Nanobody substitutions against a Bacteroidota flavin reductase

The starting design was a 125-residue nanobody (VHH) that sat against loops, strands and a short helical stretch of a flavin reductase from a Bacteroidota bacterium. All structures and binding outcomes here came from computation, and none was measured.

Target sequence: MPMKSVKHFTGDDILALPKAYRRTLVNSLNGYKSLCLCGTMNVEGTPNLSLFNSVIHVGANPPLMGLLIRPDVVPRHTLTNMEATGAFTLNHVHEGIYHQAHQASARYPGDVSEFEAVGLSPEYSRLRAPYVGEARVKIGLVVQERHRILANQTLFVVGRVEEVFVPGDALRPDGFLDPERAGSLAGAALDGYYQGKRLARLSYAKPDHDIREIDTDADLPDLTFL

Starting nanobody: EVQLVESGGGLVQPGGSLRLSCAASGVTLSDYDVGWFRQAPGKGREFVATHFIYTYGDRTNYADSVKGRFTISRDNAGNSVYLQMNSLRAEDTAVYYCLFYEVGTVLGPPPPKYWGQGTQVTVSS

In silico complex, binder last:
């Protein structure tokens, strides 16, 4: 069905929008966003939990992920804890916990743990940061770099992956962690939560070669035969 | 039984140096992450320095107030942790504690942690 009209906004138009409208529009321009609960703790062991929808792949070797943090919000325990321990976790949000994940973005008093407030359970492994026990995909990271974005003072924190826990049936023979099988949700704007549905996985694109759909269960050998 | 004993505190003039030691018994230090904390009178306990061992190497972290002046180190063979404190200031006056964290191996409850008894550092003329 063709679009009936196109809405056009210049940069000046966006700056002139009412504050709430501009915030909603600009936050939705990314489309679907990677959505994770970030676990940190202070050096005394007090756990904290925050919801982030600006989680970024940075590289596979070394295995790096990034997280955008807005320091203009009242200083969150997340940054203080990362400084003190050098560690944090990223936990995928699934349909069973997205209400609790959303509530974790609320501004709780400093003496209240978000885990307790929203009814999620901290779990611990090698890192000095809590995982979300109810999460299916759990990623433990060590802070590598921090970069300030001068335009709005946002911090880009780069973490190196230290350990990963994934559902066995979501990890495909070629190493693909299937977010649909893991139940991993995507966010949109500040309040949208979506289940993704895969259209296809496609063969590596090359100039002048046809792409094909690949069957992740049929196109690759079982790793047990290698 | 895990026991941690700090030593090396005392009275020092501003600009001076001290080296704190934390001797551990009942443990193998290489199985632990370590840190130093301090508590000034009437204030909460604050982190000073941590040394955590991760797969991709050691991580040292310092509170902003001590960066460039303090250095944490450990001697696994001697089962001891150190804090070298240089360019001391009056605001560094506090009781200093070492803390050992067990390294967890499987998802579970928080691993045990052990505090030392503390050693007083006083920076005054």
């Amino acid at each position: 069905m063709p679009m009936k009209s196109v809405k056009h906004f210049t940069g000046d138009d966006i700056l002139a929008l009412p504050k709430a409208y501009r915030r909603t529009l600009v936050n939705s321009l990314n489309g679907y966003k990677s959505l994770c609960l970030c676990g940190t703790m202070n050096v005394e062991g007090t756990p904290n939990l925050s919801l982030f929808n600006s989680v970024i792949h940075v590289g596979a070797n070394p295995p790096l992920m990034g997280l955008l943090i807005r320091p203009d919000v009242v200083p969150r325990h997340t940054l203080t804890n990362m400084e003190a321990t050098g560690a944090f976790t990223l936990n995928h949000v699934h349909e069973g916990i997205y209400h609790q994940a959303h509530q974790a973005s609320a501004r709780y008093p400093g003496d209240v743990s978000e885990f307790e407030a929203v009814g999620l359970s901290p779990e611990y492994s090698r890192l000095r940061a809590p995982y979300v026990g109810e999460a299916r995909v759990k990623i433990g990271l060590v802070v590598q770099e921090r970069h300030r974005i001068l335009a709005n003072q946002t911090l880009f924190v780069v973490g190196r992956v230290e350990e990963v826990f994934v559902p066995g049936d979501a990890l495909r023979p070629d190493g693909f962690l299937d977010p649909e099988r893991a139940g991993s949700l995507a966010g949109a704007a500040l309040d949208g939560y979506y289940q993704g549905k895969r259209l296809a996985r496609l063969s590596y694109a090359k100039p002048d070669h046809d792409i094909r759909e690949i069957d992740t269960d049929a196109d690759l050998p079982d790793l047990t035969f290698l | 039984e895990v026991q941690l004993v700090e030593s090396g505190g005392g009275l020092v003039q501003p600009g001076g140096s001290l080296r704190l030691s934390c001797a551990a018994s009942g443990v193998t230090l290489s199985d632990y992450d370590v840190g130093w904390f301090r508590q000034a009178p009437g204030k909460g306990r604050e982190f000073v320095a941590t040394h955590f061992i991760y797969t991709y190497g050691d991580r040292t972290n310092y509170a902003d107030s001590v960066k460039g002046r303090f250095t944490i180190s450990r001697d696994n063979a001697g089962n001891s942790v150190y804090l070298q404190m240089n360019s001391l200031r009056a605001e560094d006056t506090a009781v200093y504690y070492c803390l050992f964290y067990e390294v967890g191996t499987v998802l579970g409850p928080p691993p045990p942690k052990y505090w030392g008894q503390g050693t007083q550092v006083t920076v005054s003329s």

Numbering runs sequentially along each chain, without an antibody scheme. The binder's CDR2 lay across target A84, T85, L127, V142, R160 and E162, while its CDR3 ran along the loop around target Y124. Target R128 met all three CDRs, forming a salt bridge with D33 of CDR1. Framework residues F37 and F47 rested on target V43.

Mutant 1. The first substitution was F to L at position 52 in CDR2, where the phenylalanine had rested against target T85 and R128. It was expected to hurt binding. The mutant could not be placed reliably on the target, so its contacts were unknown, but leucine may have been a poor replacement for a broad, flat ring beside the arginine.

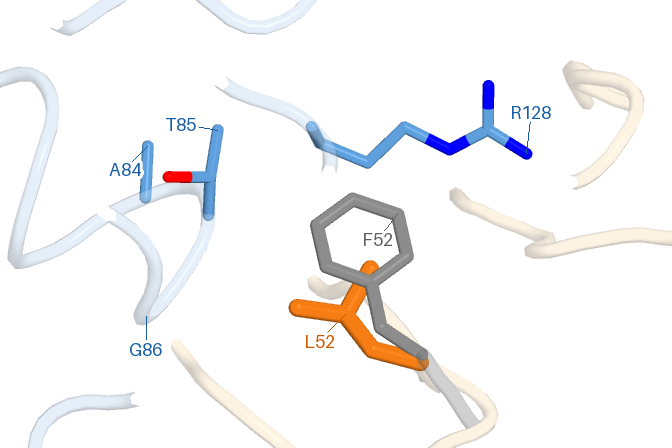
F to L at position 52, laid onto the parent's pose near target A84, T85, G86 and R128, with the old side chain gray, the new one orange and target residues blue. Only one of the repeated predictions is pictured each time, with dashes for its possible hydrogen bonds; a bond that most other predictions lack is treated as absent in the text.

Mutant 2. In CDR3, Y to H at position 101 replaced a tyrosine that touched target V43 and R128 and hydrogen-bonded to both. This too was expected to hurt. No dependable binding arrangement emerged; possibly the more polar histidine was ill suited to lie beside the hydrophobic V43.

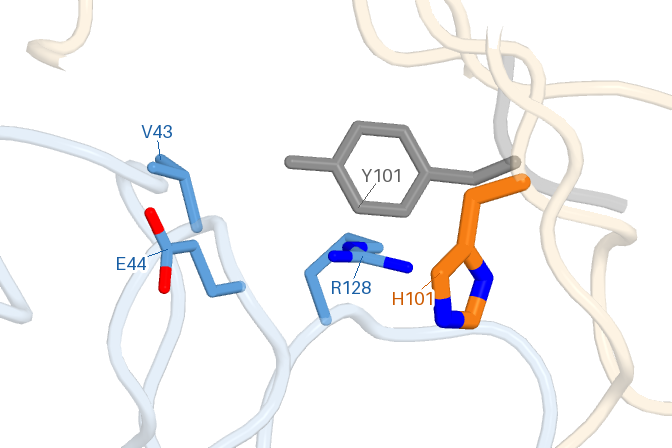
Y to H at position 101, with target V43, E44 and R128.

Mutant 3. Two CDR3 substitutions came together, L to P at position 107 and P to A at position 109. The leucine had nestled among target E123, Y131, K138 and F165, whereas the proline only grazed Y124. The pair was expected to hurt, and the complex was too uncertain to read. Lost leucine packing or a reshaped loop could have been responsible, but neither substitution was tested alone.

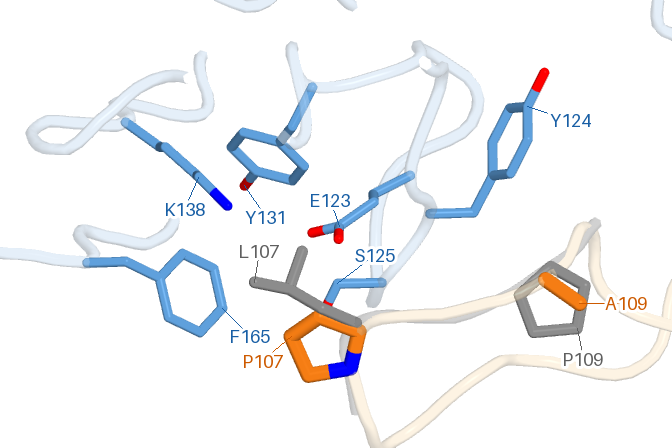
L to P at position 107 and P to A at position 109, with target E123, Y124, Y131, K138 and F165.

Mutant 4. T to E at position 50 removed a CDR2 threonine that hydrogen-bonded to the backbone of target A84. The expectation was that it would hurt badly. No trustworthy pose was found, though a longer, charged side chain plausibly had trouble fitting so close to the target's backbone.

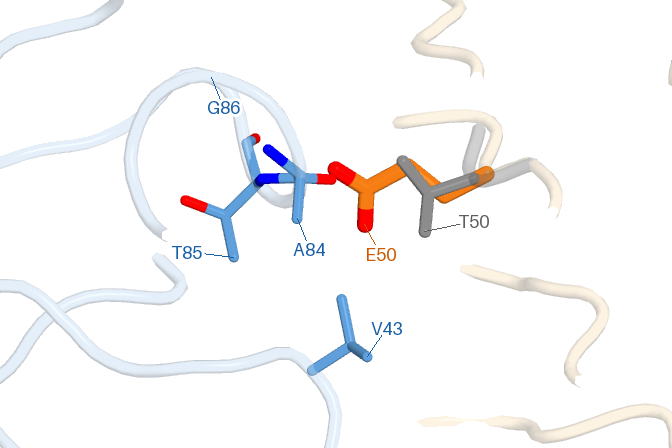
T to E at position 50, laid onto the parent's pose beside target V43, A84, T85 and G86.

Mutant 5. F to H at position 52 was combined with E to I at position 102 in CDR3. The phenylalanine had leaned on target T85 and R128, and the glutamate's backbone had hydrogen-bonded to R128. Together they were expected to hurt a great deal, and the binder's placement was unresolved. Harm from losing the nonpolar ring would agree with mutant 1, although position 102 may have contributed.

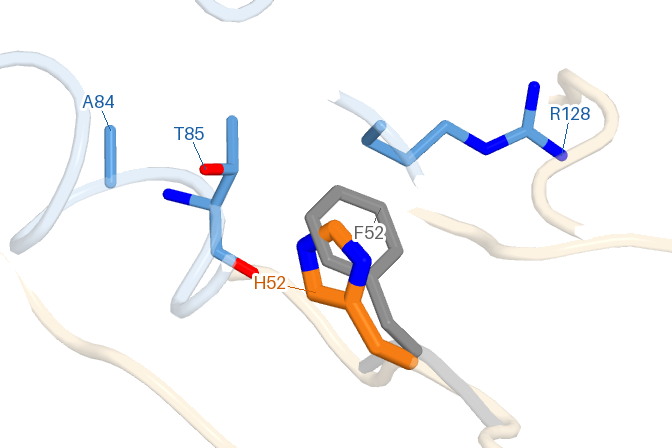
F to H at position 52, laid onto the parent's pose near target A84, T85 and R128.

Mutant 6. P to I at position 111 changed a CDR3 proline that lay against target Y124. This was expected to hurt severely. There was no reliable structure to inspect, but proline both restricts the backbone and fits well against aromatic rings, and isoleucine may have given up both advantages.

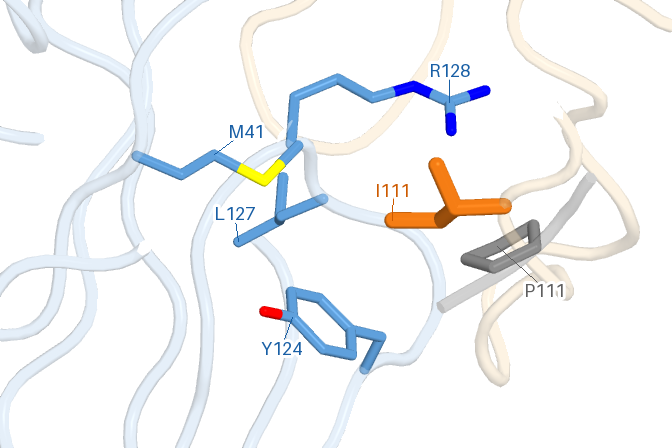
P to I at position 111, laid onto the parent's pose with target M41, Y124, L127 and R128.

Mutant 7. V to I at position 103 enlarged a CDR3 residue that only brushed target R128. It was expected to help, and this mutant became the parent sequence. The isoleucine lightly touched both R126 and R128. Its extra carbon may have reached the arginines' aliphatic stems, although such faint contacts explained little.

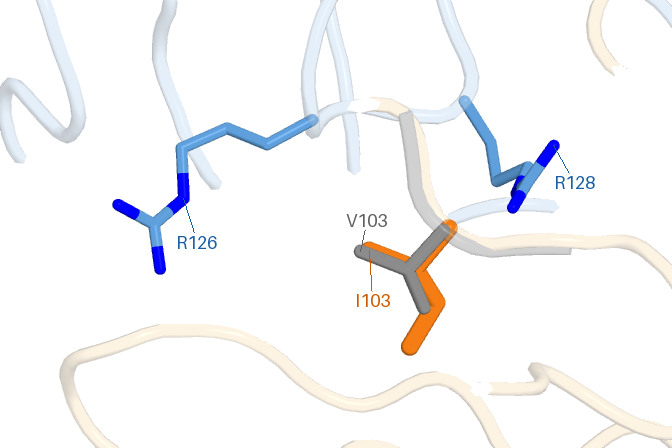
V to I at position 103, with target R126 and R128.

Mutant 8. Next door, G to E at position 104 added a side chain where glycine had skimmed target S125, R126 and R128. Compared with the new parent sequence, it was expected to hurt. Glutamate made the same faint contacts, with no salt bridge to either arginine. Elsewhere the binder gained contacts with target E83 and M41, but its T55 lost a hydrogen bond to R126. An unpaired charge at the interface may have been the cost.

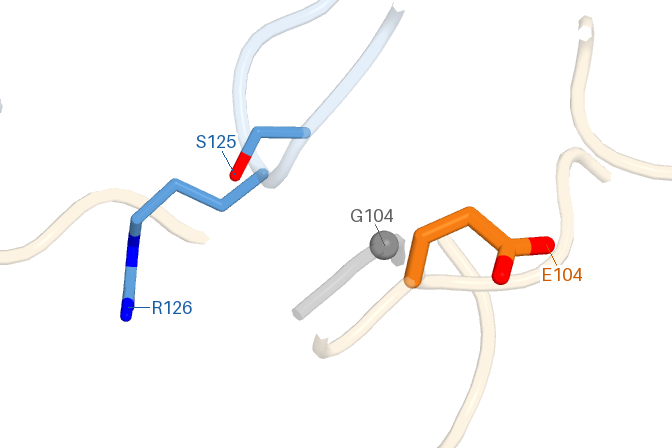
G to E at position 104, with target S125 and R126.

Mutant 9. Y to K at position 54 replaced a CDR2 tyrosine that pressed against target L127 and V142 and hydrogen-bonded to the T85 backbone. It was expected to hurt greatly. The lysine's contacts could not be established, but a flexible, charged chain was probably a poor match for that hydrophobic patch.

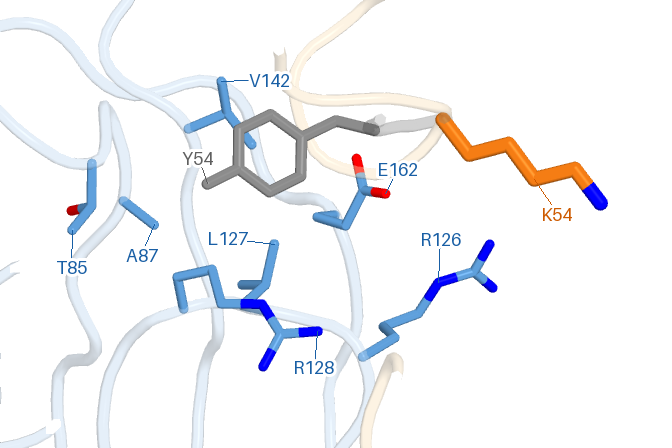
Y to K at position 54, laid onto the parent's pose among target T85, A87, L127, V142 and E162.

Mutant 10. Y to F at position 54 came with R to K at position 59, also in CDR2. The tyrosine had bonded to the backbone of target T85, while the arginine had touched V142 and bonded to the V143 backbone. Though conservative, the pair was expected to hurt badly, and it gave no credible pose. Losing the hydroxyl, the guanidinium or both may have removed anchors to the target's backbone.

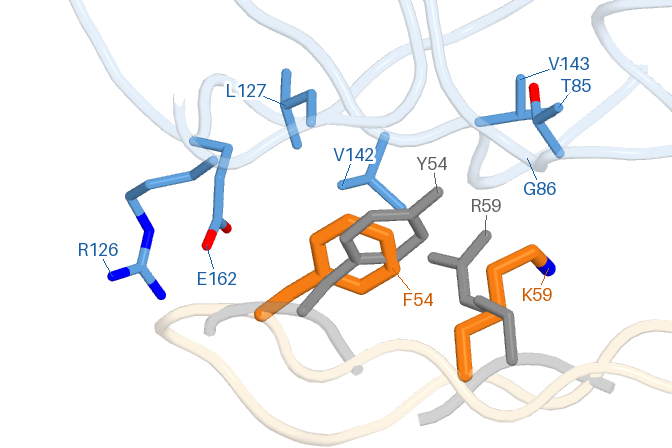
Y to F at position 54 and R to K at position 59, with target T85, L127, V142 and V143.

Mutant 11. Y to G at position 56 in CDR2 was paired with P to W at position 109. The tyrosine had lain on target R160, and the proline had scarcely reached Y124. The combination was expected to hurt. Glycine kept no steady contact, and tryptophan still only grazed Y124. Binder R59 also lost its bond to target V143, and binder P111 its packing on Y124, suggesting that both loops had loosened.

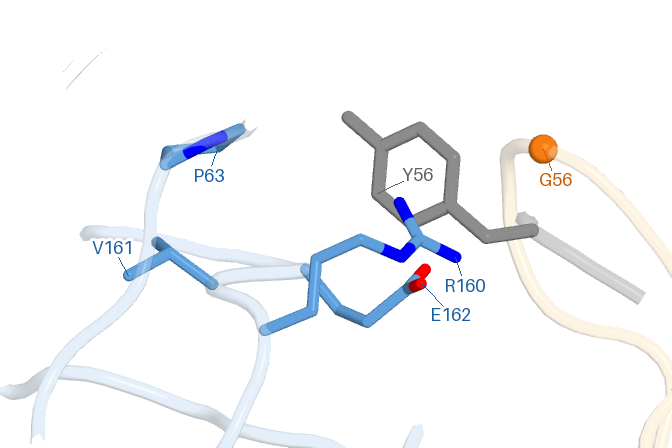
Y to G at position 56, with target P63, R160, V161 and E162.

Mutant 12. R to G at position 59 accompanied Y to F at position 101. The arginine had contacted target V142 and V143; the tyrosine had touched V43 and R128 and bonded to the V43 backbone. These substitutions were expected to hurt. Phenylalanine kept the packing without the hydrogen bond, while glycine had no lasting contact. Binder Y54 lost target T85 and V142, and binder T55 its bond to R126, although CDR2 gained packing on R126 and Q144. That shift hinted at the missing arginine as the cause, without isolating it.

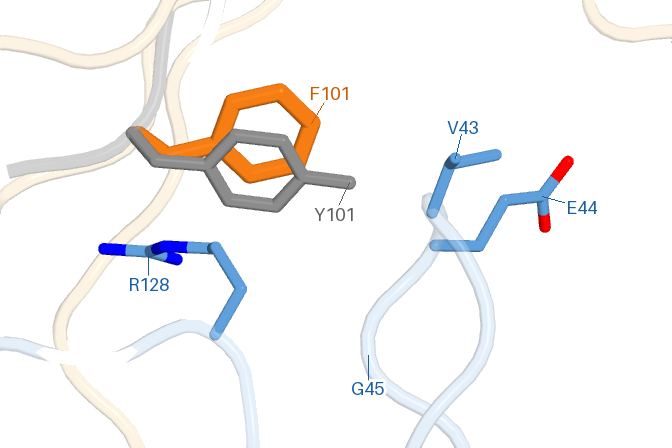
Y to F at position 101, with target V43, E44, G45 and R128.

Mutant 13. Y to I at position 101 replaced the same tyrosine, again beside target V43 and R128. It was expected to help, and it joined I103 in the parent sequence. Isoleucine gave up the V43 contacts and only brushed R128, while binder L107 gained packing on target Y124. The local contacts did not explain the gain; perhaps a compact, nonpolar residue let CDR3 settle better.

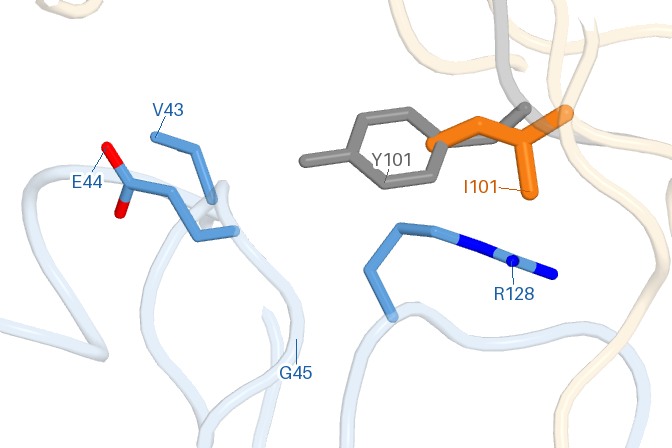
Y to I at position 101, with target V43, E44, G45 and R128.

Mutant 14. G to L at position 104 came with V to Q at position 106, both in CDR3. The glycine had lightly touched target S125, R126 and R128, and the valine Y124 and S125. The pair was expected to help, and both were kept. Leucine settled against Y124 and S125, whereas glutamine stayed as peripheral as valine. The new packing was a plausible reason, but the two effects were not separated.

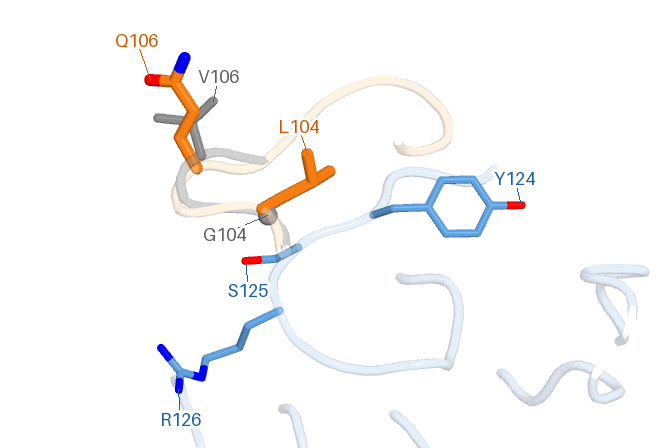
G to L at position 104 and V to Q at position 106, with target Y124, S125 and R126.

Mutant 14, carrying I101, I103, L104 and Q106, was the best design overall. It was predicted to bind far better than the start, with a confidently modelled interface.

Final sequence: EVQLVESGGGLVQPGGSLRLSCAASGVTLSDYDVGWFRQAPGKGREFVATHFIYTYGDRTNYADSVKGRFTISRDNAGNSVYLQMNSLRAEDTAVYYCLFIEILTQLGPPPPKYWGQGTQVTVSS

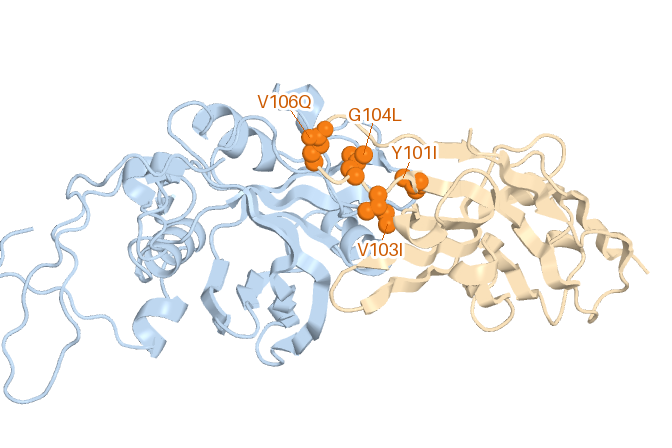
The final complex, with the target pale blue, the binder pale orange and the side chains that differ from the start as orange spheres.

The predictions favored keeping the binder's CDR2 intact: a small T50, a nonpolar aromatic F52 against target T85 and R128, and Y54, Y56 and R59 combining packing with hydrogen bonds to the target's backbone. Binder D33, never varied, kept its salt bridge to R128. In CDR3 they favored aliphatic side chains at 101, at 103 beside target R126, and probably at 104, with L107, P110 and P111 retained around target Y124. Evidence for positions 56, 59 and 107 came only from paired substitutions, and P110 was untested. The predictions argued against glutamate at 50 or 104, lysine at 54, histidine at 101, and replacing F52 or P111.